Target, a KH domain-containing predicted RNA-binding protein from Methanopyri: MTQVKRLSGKERRALRARAVLLDPVVRIGKKGLTSGVIQEVDRQLEERGLIKVRFERNILRRYDRKELAEELARKVNAELIDVRGRTAVLFRPREGWRRFHGLSR

Starting antibody Fv: VH: QVQLQESGPGLVAPSQSLSITCTVSGFSLTSKSVNWVRQPPGKGLEWLGMISILGSTSYNSALKSRLSISKDNSKSQVFLKMNSLHTDDTARYYCARGKGFLLDYWGQGTTLTVSS VL: DIVLTQSPASLSASVGETVTITCRASGNFYGFLAWYQQKQGKSPQLLVYYASNLADGVPSRFSGSGSGTQYSLKINSLQPEDFGSYYCQHQYKDLLTFGGGTKLEIK

The predicted pose of the binder on its target:
């Protein structure tokens, strides 16, 4: 019997390690989480599963980076893996996410 | 402490509009989203919509033509408007704080009765 | 649109029994599922998040499980305070959906 679980601490650490080398795929500026930004982040997550985004300084003057990252993760049904500096790392497993652990080999 | 409090008209005639205010304390509307949920007497929960920390909104697809959600960050208030009321809109209306996809704190709710 | 189907719609049980409530989704959403408890005359309260994690203060007699489109809430050794209604909830992108609810009554 297989029980559905969210990511373990070990799994999250593995994803954070993989994300260190990622370049941001989307930059988020003063216009915020526009429909265009959300659509592009969603597309990148569907293609890659694990992505990095970057917040520009102008939006961070008004909003906390962790709260923005959590809102973005909610809008794209992704798990927030890491928030560091002006970047956030998002993960969304494909259907059949059990193979997610095999990808970290 | 986190609190949410709904305030509404109580009784409204059919075809009129509903306005309900959710006043929040213990958190900022720039840090957490707010959701609206209703519950008809003796029935289940129905999500109506939400407003994000950035002011973007989303709505229940079946109701979206009649709904409008807005907020005033400086007053810590979130507003629900619903047009063209039916007697079927009679329900208890809640606001709830969003944390990710979760609704972690709820108001006590306010009852709306739609009747002639 | 995602449909959540809860079963049973109502359930009678005695204190000390173990019950299971199910929530079936029309699509696979990777454990982004929560359970809420609503006692008579009160607001709902978060009980379980991410399918299996207990919210703070929730007794260990509650457990959530499931994968894909099938999710369950199990309550071991029912206590008097456990009677009420239970709702599953899912979010897909910007849209939240509740299940129809399960009313748990004392036998």
């Amino acid at each position: 019997m297989t029980q559905v679980k969210r990511l373990s601490g070990k799994e999250r650490r593995a994803l954070r390690a993989r994300a260190v080398l990622l370049d941001p795929v989307v930059r988020i500026g003063k216009k915020g989480l526009t429909s265009g930004v959300i659509q592009e982040v969603d597309r990148q997550l569907e293609e890659r599963g694990l992505i990095k985004v970057r917040f520009e300084r102008n939006i961070l003057r008004r909003y906390d980076r962790k709260e923005l990252a959590e809102e973005l993760a909610r809008k794209v049904n992704a798990e927030l893996i890491d928030v560091r500096g002006r970047t956030a790392v998002l993960f969304r497993p494909r259907e059949g996410w059990r193979r997610f652990h095999g990808l970290s080999r | 402490q986190v609190q949410l409090q709904e305030s509404g008209p109580g009784l409204v005639a059919p075809s009129q509009s509903l306005s309900i205010t959710c006043t929040v304390s213990g958190f900022s509307l720039t840090s957490k989203s707010v959701n609206w949920v209703r519950q008809p007497p003796g029935k289940g929960l129905e999500w109506l919509g939400m407003i994000s920390i950035l002011g973007s909104t989303s709505y229940n697809s079946a109701l979206k033509s009649r709904l409008s959600i807005s907020k005033d960050n400086s007053k810590s208030q979130v507003f629900l408007k619903m047009n063209s009321l039916h007697t079927d809109d009679t329900a208890r209306y809640y606001c709830a704080r969003g944390k990710g996809f979760l609704l972690d704190y709820w108001g006590q709710g306010t009852t709306l009765t739609v009747s002639s | 649109d995602i449909v959540l189907t809860q079963s049973p719609a109502s359930l009678s049980a005695s204190v000390g029994e173990t019950v299971t409530i199910t929530c079936r989704a029309s699509g696979n959403f990777y454990g982004f599922l929560a359970w809420y408890q609503q006692k008579q005359g009160k607001s709902p309260q978060l009980l379980v998040y991410y399918a299996s994690n207990l919210a703070d203060g929730v007794p260990s007699r509650f457990s959530g499980s499931g994968s894909g489109t099938q999710y369950s809430l199990k309550i071991n050794s029912l206590q008097p305070e456990d009677f009420g209604s239970y709702y599953c909830q899912h979010q897909y992108k910007d849209l939240l959906t509740f299940g129809g609810g399960t009313k748990l009554e004392i036998k």

The site centred on a helical stretch of the target, with acidic E67 and E71 followed by basic R74 and K75. Loops on either side supplied L33, Y63, N77 and A78, and R6 lay nearby. Numbering is sequential along each chain; antibody residues are marked heavy or light, and all others are the target's. At the start, heavy I53 and L54 covered the greasy patch around Y63 and L68, heavy K32 paired with E67, and light D94 paired with R74 and K75. All structures and binding changes here came from a computational model, and none was measured.

The first round combined heavy F101R in CDR-H3 with light G31D in CDR-L1, and made for a far better predicted binder. The phenylalanine had only grazed R74, whereas the arginine packed against it, despite coming close to the like charge of R6. Arginines can stack through their flat guanidinium groups, so such a pairing is less odd than it sounds. Light G31 had made no steady contact, and the aspartate just brushed R6. Elsewhere, heavy S52 gained a hydrogen bond to E71, while heavy M50 left R74 and light F32 left N77 and A78. This round alone could not divide the credit, and both changes were carried forward.

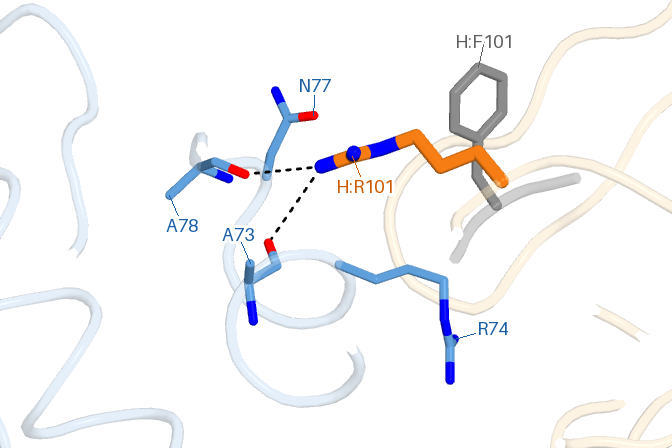
Heavy F101R beside target A73, R74, N77 and A78, with the old side chain gray, the new one orange and the target blue. Only one of the repeated predictions is pictured each time, with dashes for its possible hydrogen bonds; the text goes by what most predictions agree on, which may be fewer bonds.

Introducing heavy R101K with light K93Q lowered predicted binding sharply. Heavy R101 had rested on R74, and light K93, in CDR-L3, on K75. The variant could not be placed with confidence, so there were no new contacts to read. Lysine keeps arginine's charge but lacks its broad hydrogen-bonding head, which may have mattered, though the glutamine could also have been responsible. Neither was kept.

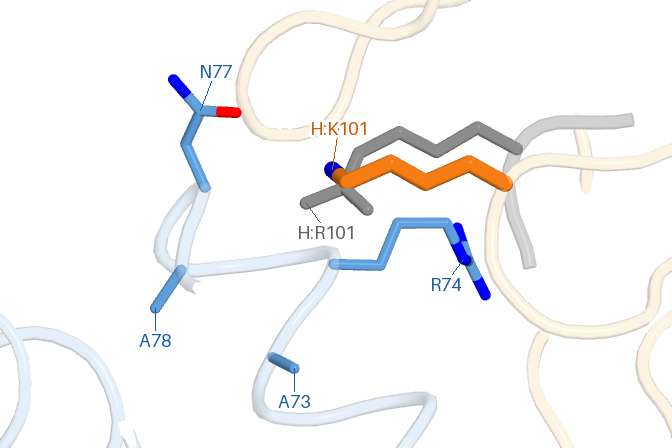
Heavy R101K with target A73, R74, N77 and A78.

The heavy S52D form was predicted to grip the target more tightly than the best design so far. This CDR-H2 serine had hydrogen-bonded to E71. The aspartate instead formed a salt bridge with K75, which lost its hydrogen bond to heavy S56. It also lay against E71, putting like charges together, but the ion pair apparently outweighed that cost. At the edge of the site, light S67 in the framework picked up Q3. The design with heavy D52 became the new reference.

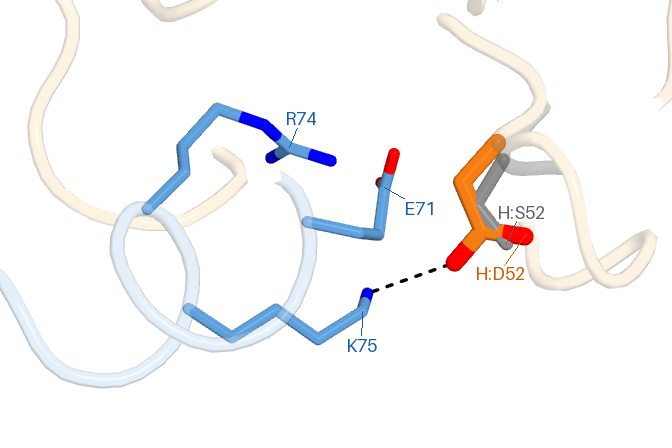
Heavy S52D among target E71, R74 and K75.

The calculations indicated that reverting heavy R101F disfavored complex formation. In the best design so far, the arginine both packed on R74 and hydrogen-bonded to the backbone of A73 and A78. Phenylalanine, with no donors to offer, made only glancing contact with R74. The pose shifted, and heavy I53 came off E71. Because this change was made alone, it showed that the arginine contributed in its own right, probably by satisfying backbone carbonyls where the helix gives way to a loop. Heavy R101 stayed.

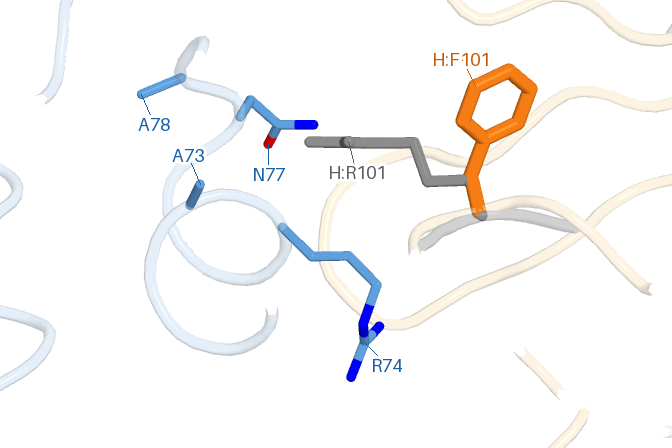
Heavy R101F near target A73, R74, N77 and A78.

With light Y92F, the antibody was expected to bind about as strongly as the best design so far. Either ring at this CDR-L3 position packed on N77, so the tyrosine hydroxyl seemed to add little. With nothing gained, the tyrosine was retained.

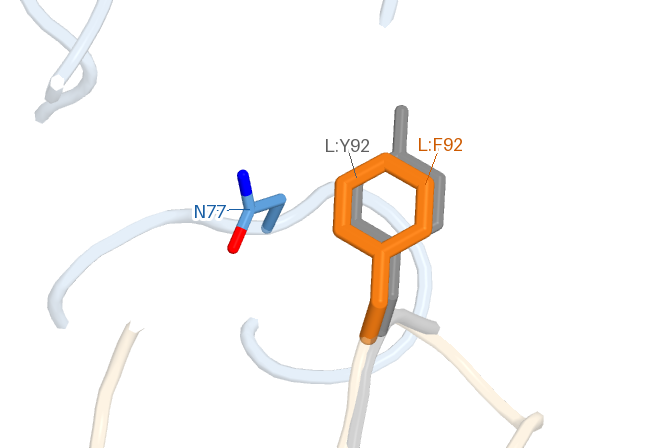
Light Y92F next to target N77.

Heavy I53G together with heavy R101H appeared, in the model, to hurt binding badly. The isoleucine, in CDR-H2, had lain across Y63, E67, L68 and E71. Glycine removed that side chain entirely, while histidine was shorter than the arginine that had reached the A73 and A78 backbone. No reliable pose emerged. Either loss could plausibly have done the damage, and both changes were dropped.

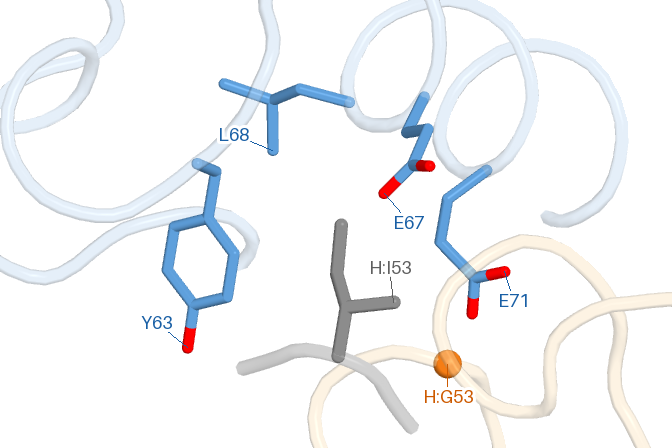
Heavy I53G against target Y63, E67, L68 and E71.

Pairing heavy R101F with light K93R made for a worse predicted binder. The light-chain arginine kept the lysine's packing on K75 and its backbone hydrogen bond to R74. It also reached D42 for a salt bridge, though this brought it near the positive R92. The heavy-chain phenylalanine again gave up the bonds to A73 and A78, and the pose moved. The result resembled heavy R101F alone, suggesting that the new ion pair could not make up for that loss. The pair was set aside.

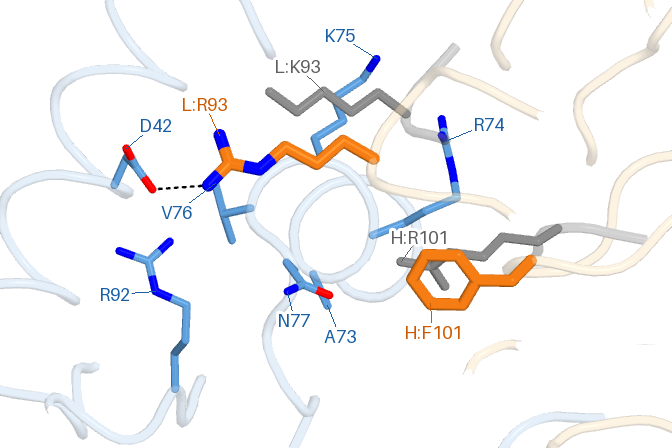
Light K93R and heavy R101F, with target D42, A73, R74, K75, V76, N77 and R92.

Introducing light D94S cut predicted binding steeply. This CDR-L3 aspartate had formed salt bridges with both R74 and K75, and serine managed only a hydrogen bond to R74. The antibody shifted, and heavy S31 lost touch with E67 across the site. A neutral hydroxyl was evidently a poor substitute for a carboxylate facing adjacent positive charges, so the aspartate remained.

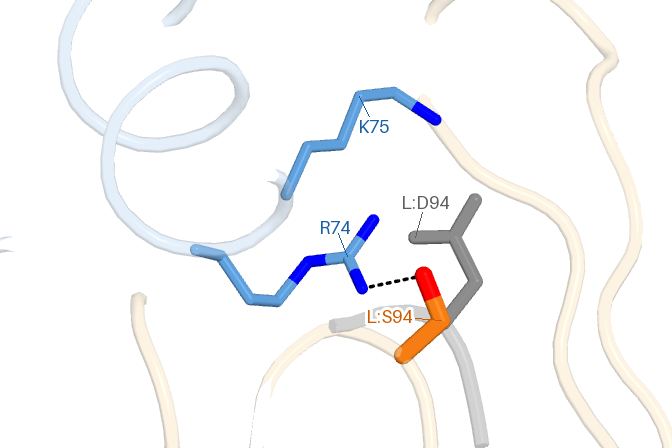
Light D94S facing target R74 and K75.

The form carrying heavy I53Y and light Q91Y was modelled as gripping far less tightly. Heavy I53 had fitted closely against the helix and Y63, while light Q91, in CDR-L3, by now hardly reached R74. The model found no convincing arrangement for the complex. Bulky rings may have crowded the interface, but there were no contacts to confirm that or to say which was at fault. Neither went forward.

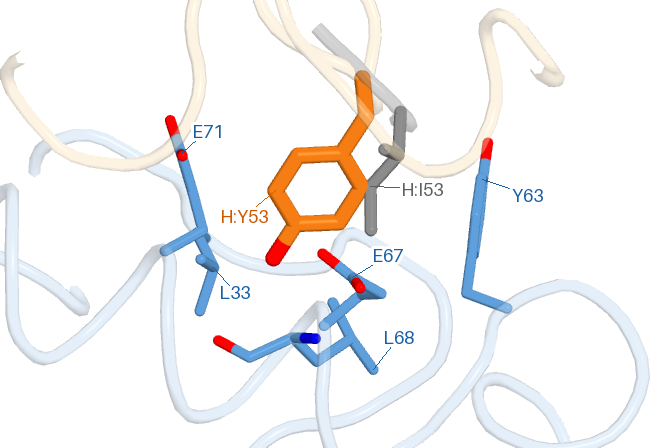
Heavy I53Y with target L33, Y63, E67, L68 and E71.

By the calculations, heavy R101Y strongly disfavored the complex. Like phenylalanine, tyrosine scarcely touched R74, and its hydroxyl did not recover the bonds to A73 and A78. The pose changed, bringing light Y30 onto R92 and light F32 onto N77, without apparent compensation. Both aromatic results fitted a need for arginine's reach and donors, although the contacts did not explain why tyrosine fell so far. The arginine was kept.

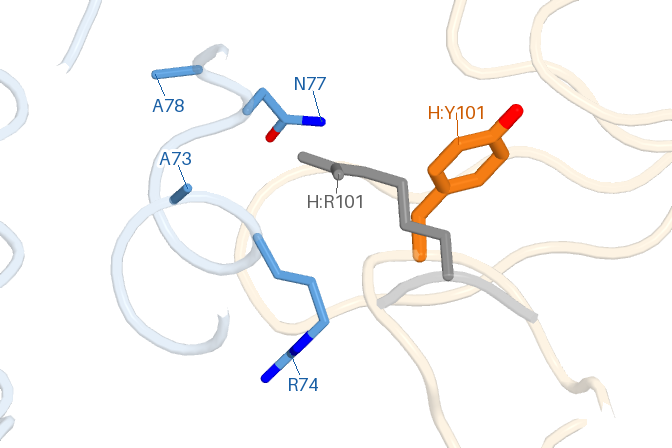
Heavy R101Y beside target A73, R74, N77 and A78.

The heavy L54G variant was predicted to bind much more weakly than the best design so far. The CDR-H2 leucine had nestled among L33, Y63 and L68, whereas glycine barely met Y63. The pose slipped, and neighbouring heavy I53 lost E67. Burying this nonpolar patch probably supplied a good part of the binding energy and helped seat the loop. The change was discarded.

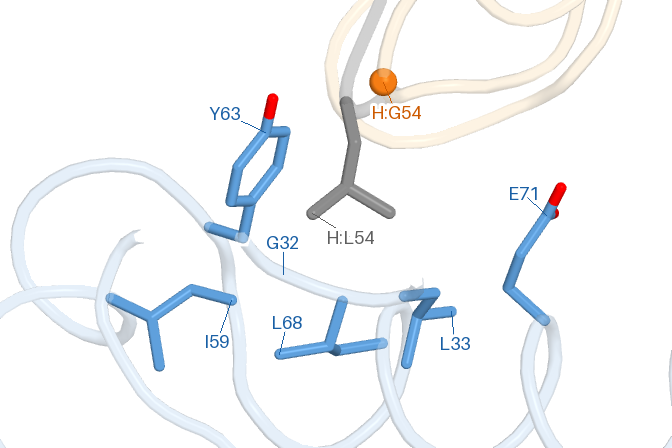
Heavy L54G amid target G32, L33, I59, Y63, L68 and E71.

Light N53S with light Y92N looked roughly neutral for predicted binding. In CDR-L2, the serine just brushed K5, where the original asparagine had made no steady contact. At light 92, a hydrogen bond to N77 replaced ring packing, and light K93 also engaged N77. Light S67 lost Q3 at no obvious net cost. Together with the earlier phenylalanine, this suggested that light 92 was permissive, but neither change was adopted.

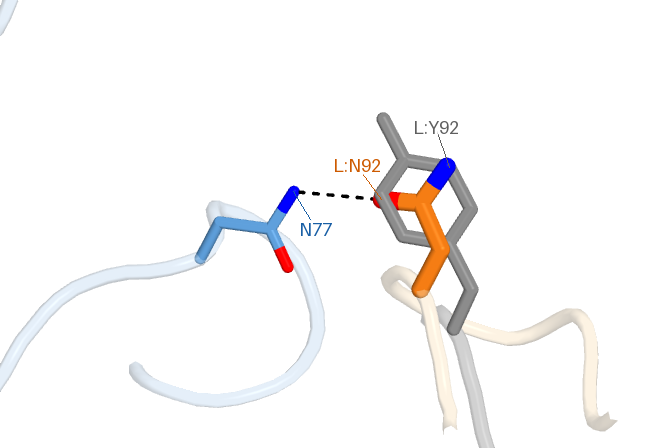
Light Y92N alongside target N77.

Heavy L54D made for a far worse binder in the model. Aspartate still touched Y63, but it lost L33 and L68 and brought a negative charge close to E71. In the shifted pose, heavy D52 gained a salt bridge with R74 and light D31 packed on R6, while heavy S31 left E67 and heavy I53 left E71. As with glycine, the likeliest cause was the loss of hydrophobic packing, here compounded by repulsion. The leucine stayed.

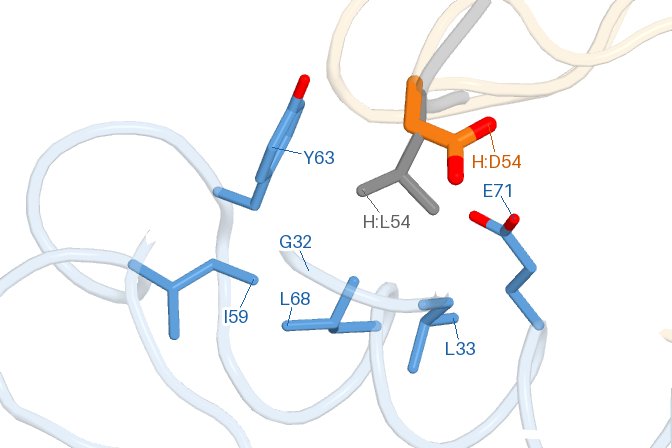
Heavy L54D among target G32, L33, I59, Y63, L68 and E71.

Introducing heavy I53L and light D31S left predicted binding essentially intact. Leucine held Y63, E67 and E71 in a shifted pose, though it let go of L68. The serine made no steady contact, giving up only the aspartate's faint touch on R6. Unless the effects cancelled, heavy 53 accepted a similar aliphatic side chain and the light 31 charge mattered little. The best design so far stood.

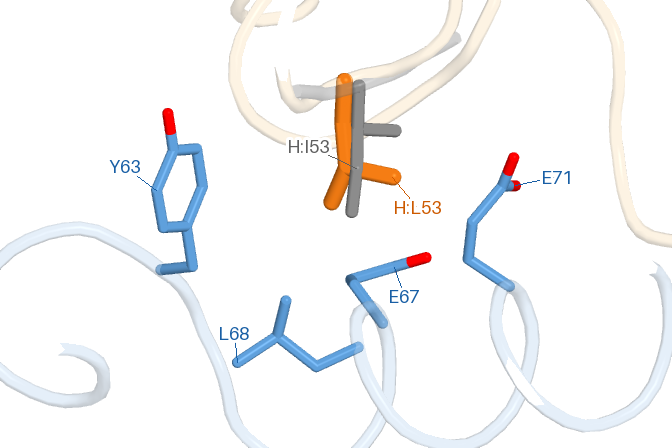
Heavy I53L against target Y63, E67, L68 and E71.

The form with heavy S31R and light N28P was predicted to grip the target more tightly. In CDR-H1, the serine had packed only on E67. Arginine kept that contact and extended to D64, packing against it and forming a salt bridge. Light 28, in CDR-L1, made no steady contact as either residue, although proline might have stiffened the loop, and light K93 gained packing on N77. The new ion pair was the more visible explanation, but the changes were never separated. Both were kept.

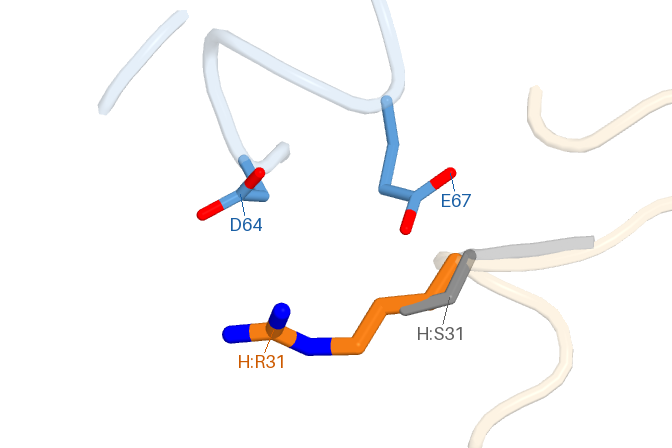
Heavy S31R with target D64 and E67.

That design was the best of the run, with a confidently modelled interface and far better predicted binding than the start. It carried heavy S31R, S52D and F101R, and light N28P and G31D.

Final design: VH: QVQLQESGPGLVAPSQSLSITCTVSGFSLTRKSVNWVRQPPGKGLEWLGMIDILGSTSYNSALKSRLSISKDNSKSQVFLKMNSLHTDDTARYYCARGKGRLLDYWGQGTTLTVSS VL: DIVLTQSPASLSASVGETVTITCRASGPFYDFLAWYQQKQGKSPQLLVYYASNLADGVPSRFSGSGSGTQYSLKINSLQPEDFGSYYCQHQYKDLLTFGGGTKLEIK

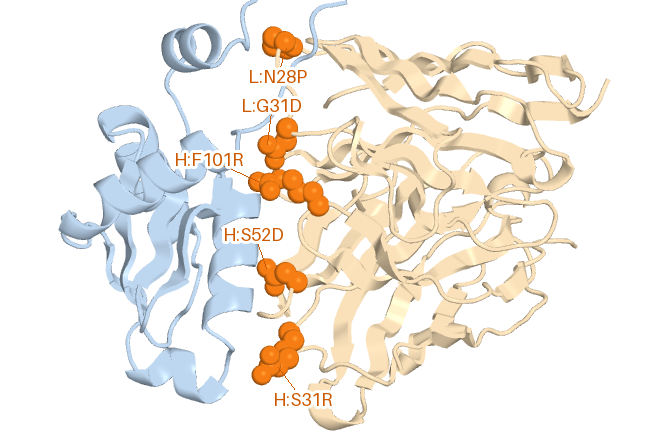
The whole final complex, with the target pale blue, the antibody pale orange and side chains that differ from the start as orange spheres.

For this target, the predictions favored a hydrophobic anchor with matching charges on either side. The anchor was leucine at heavy 54, against L33, Y63 and L68, with a medium-sized aliphatic residue beside it at heavy 53. The basic R74 and K75 called for aspartate at light 94, backed by another at heavy 52 for K75. The acidic D64 and E67 were met by heavy R31 and K32, though neither was tested alone. Heavy 101 favored arginine, which could pack on R74 while donating hydrogen bonds to the A73 and A78 backbone. Light 92, and probably light 31 and 53, left room for variation. The things to avoid were an aromatic ring at heavy 101, a missing or acidic side chain at heavy 54, loss of the light 94 charge and, less certainly, a large change of size at heavy 53.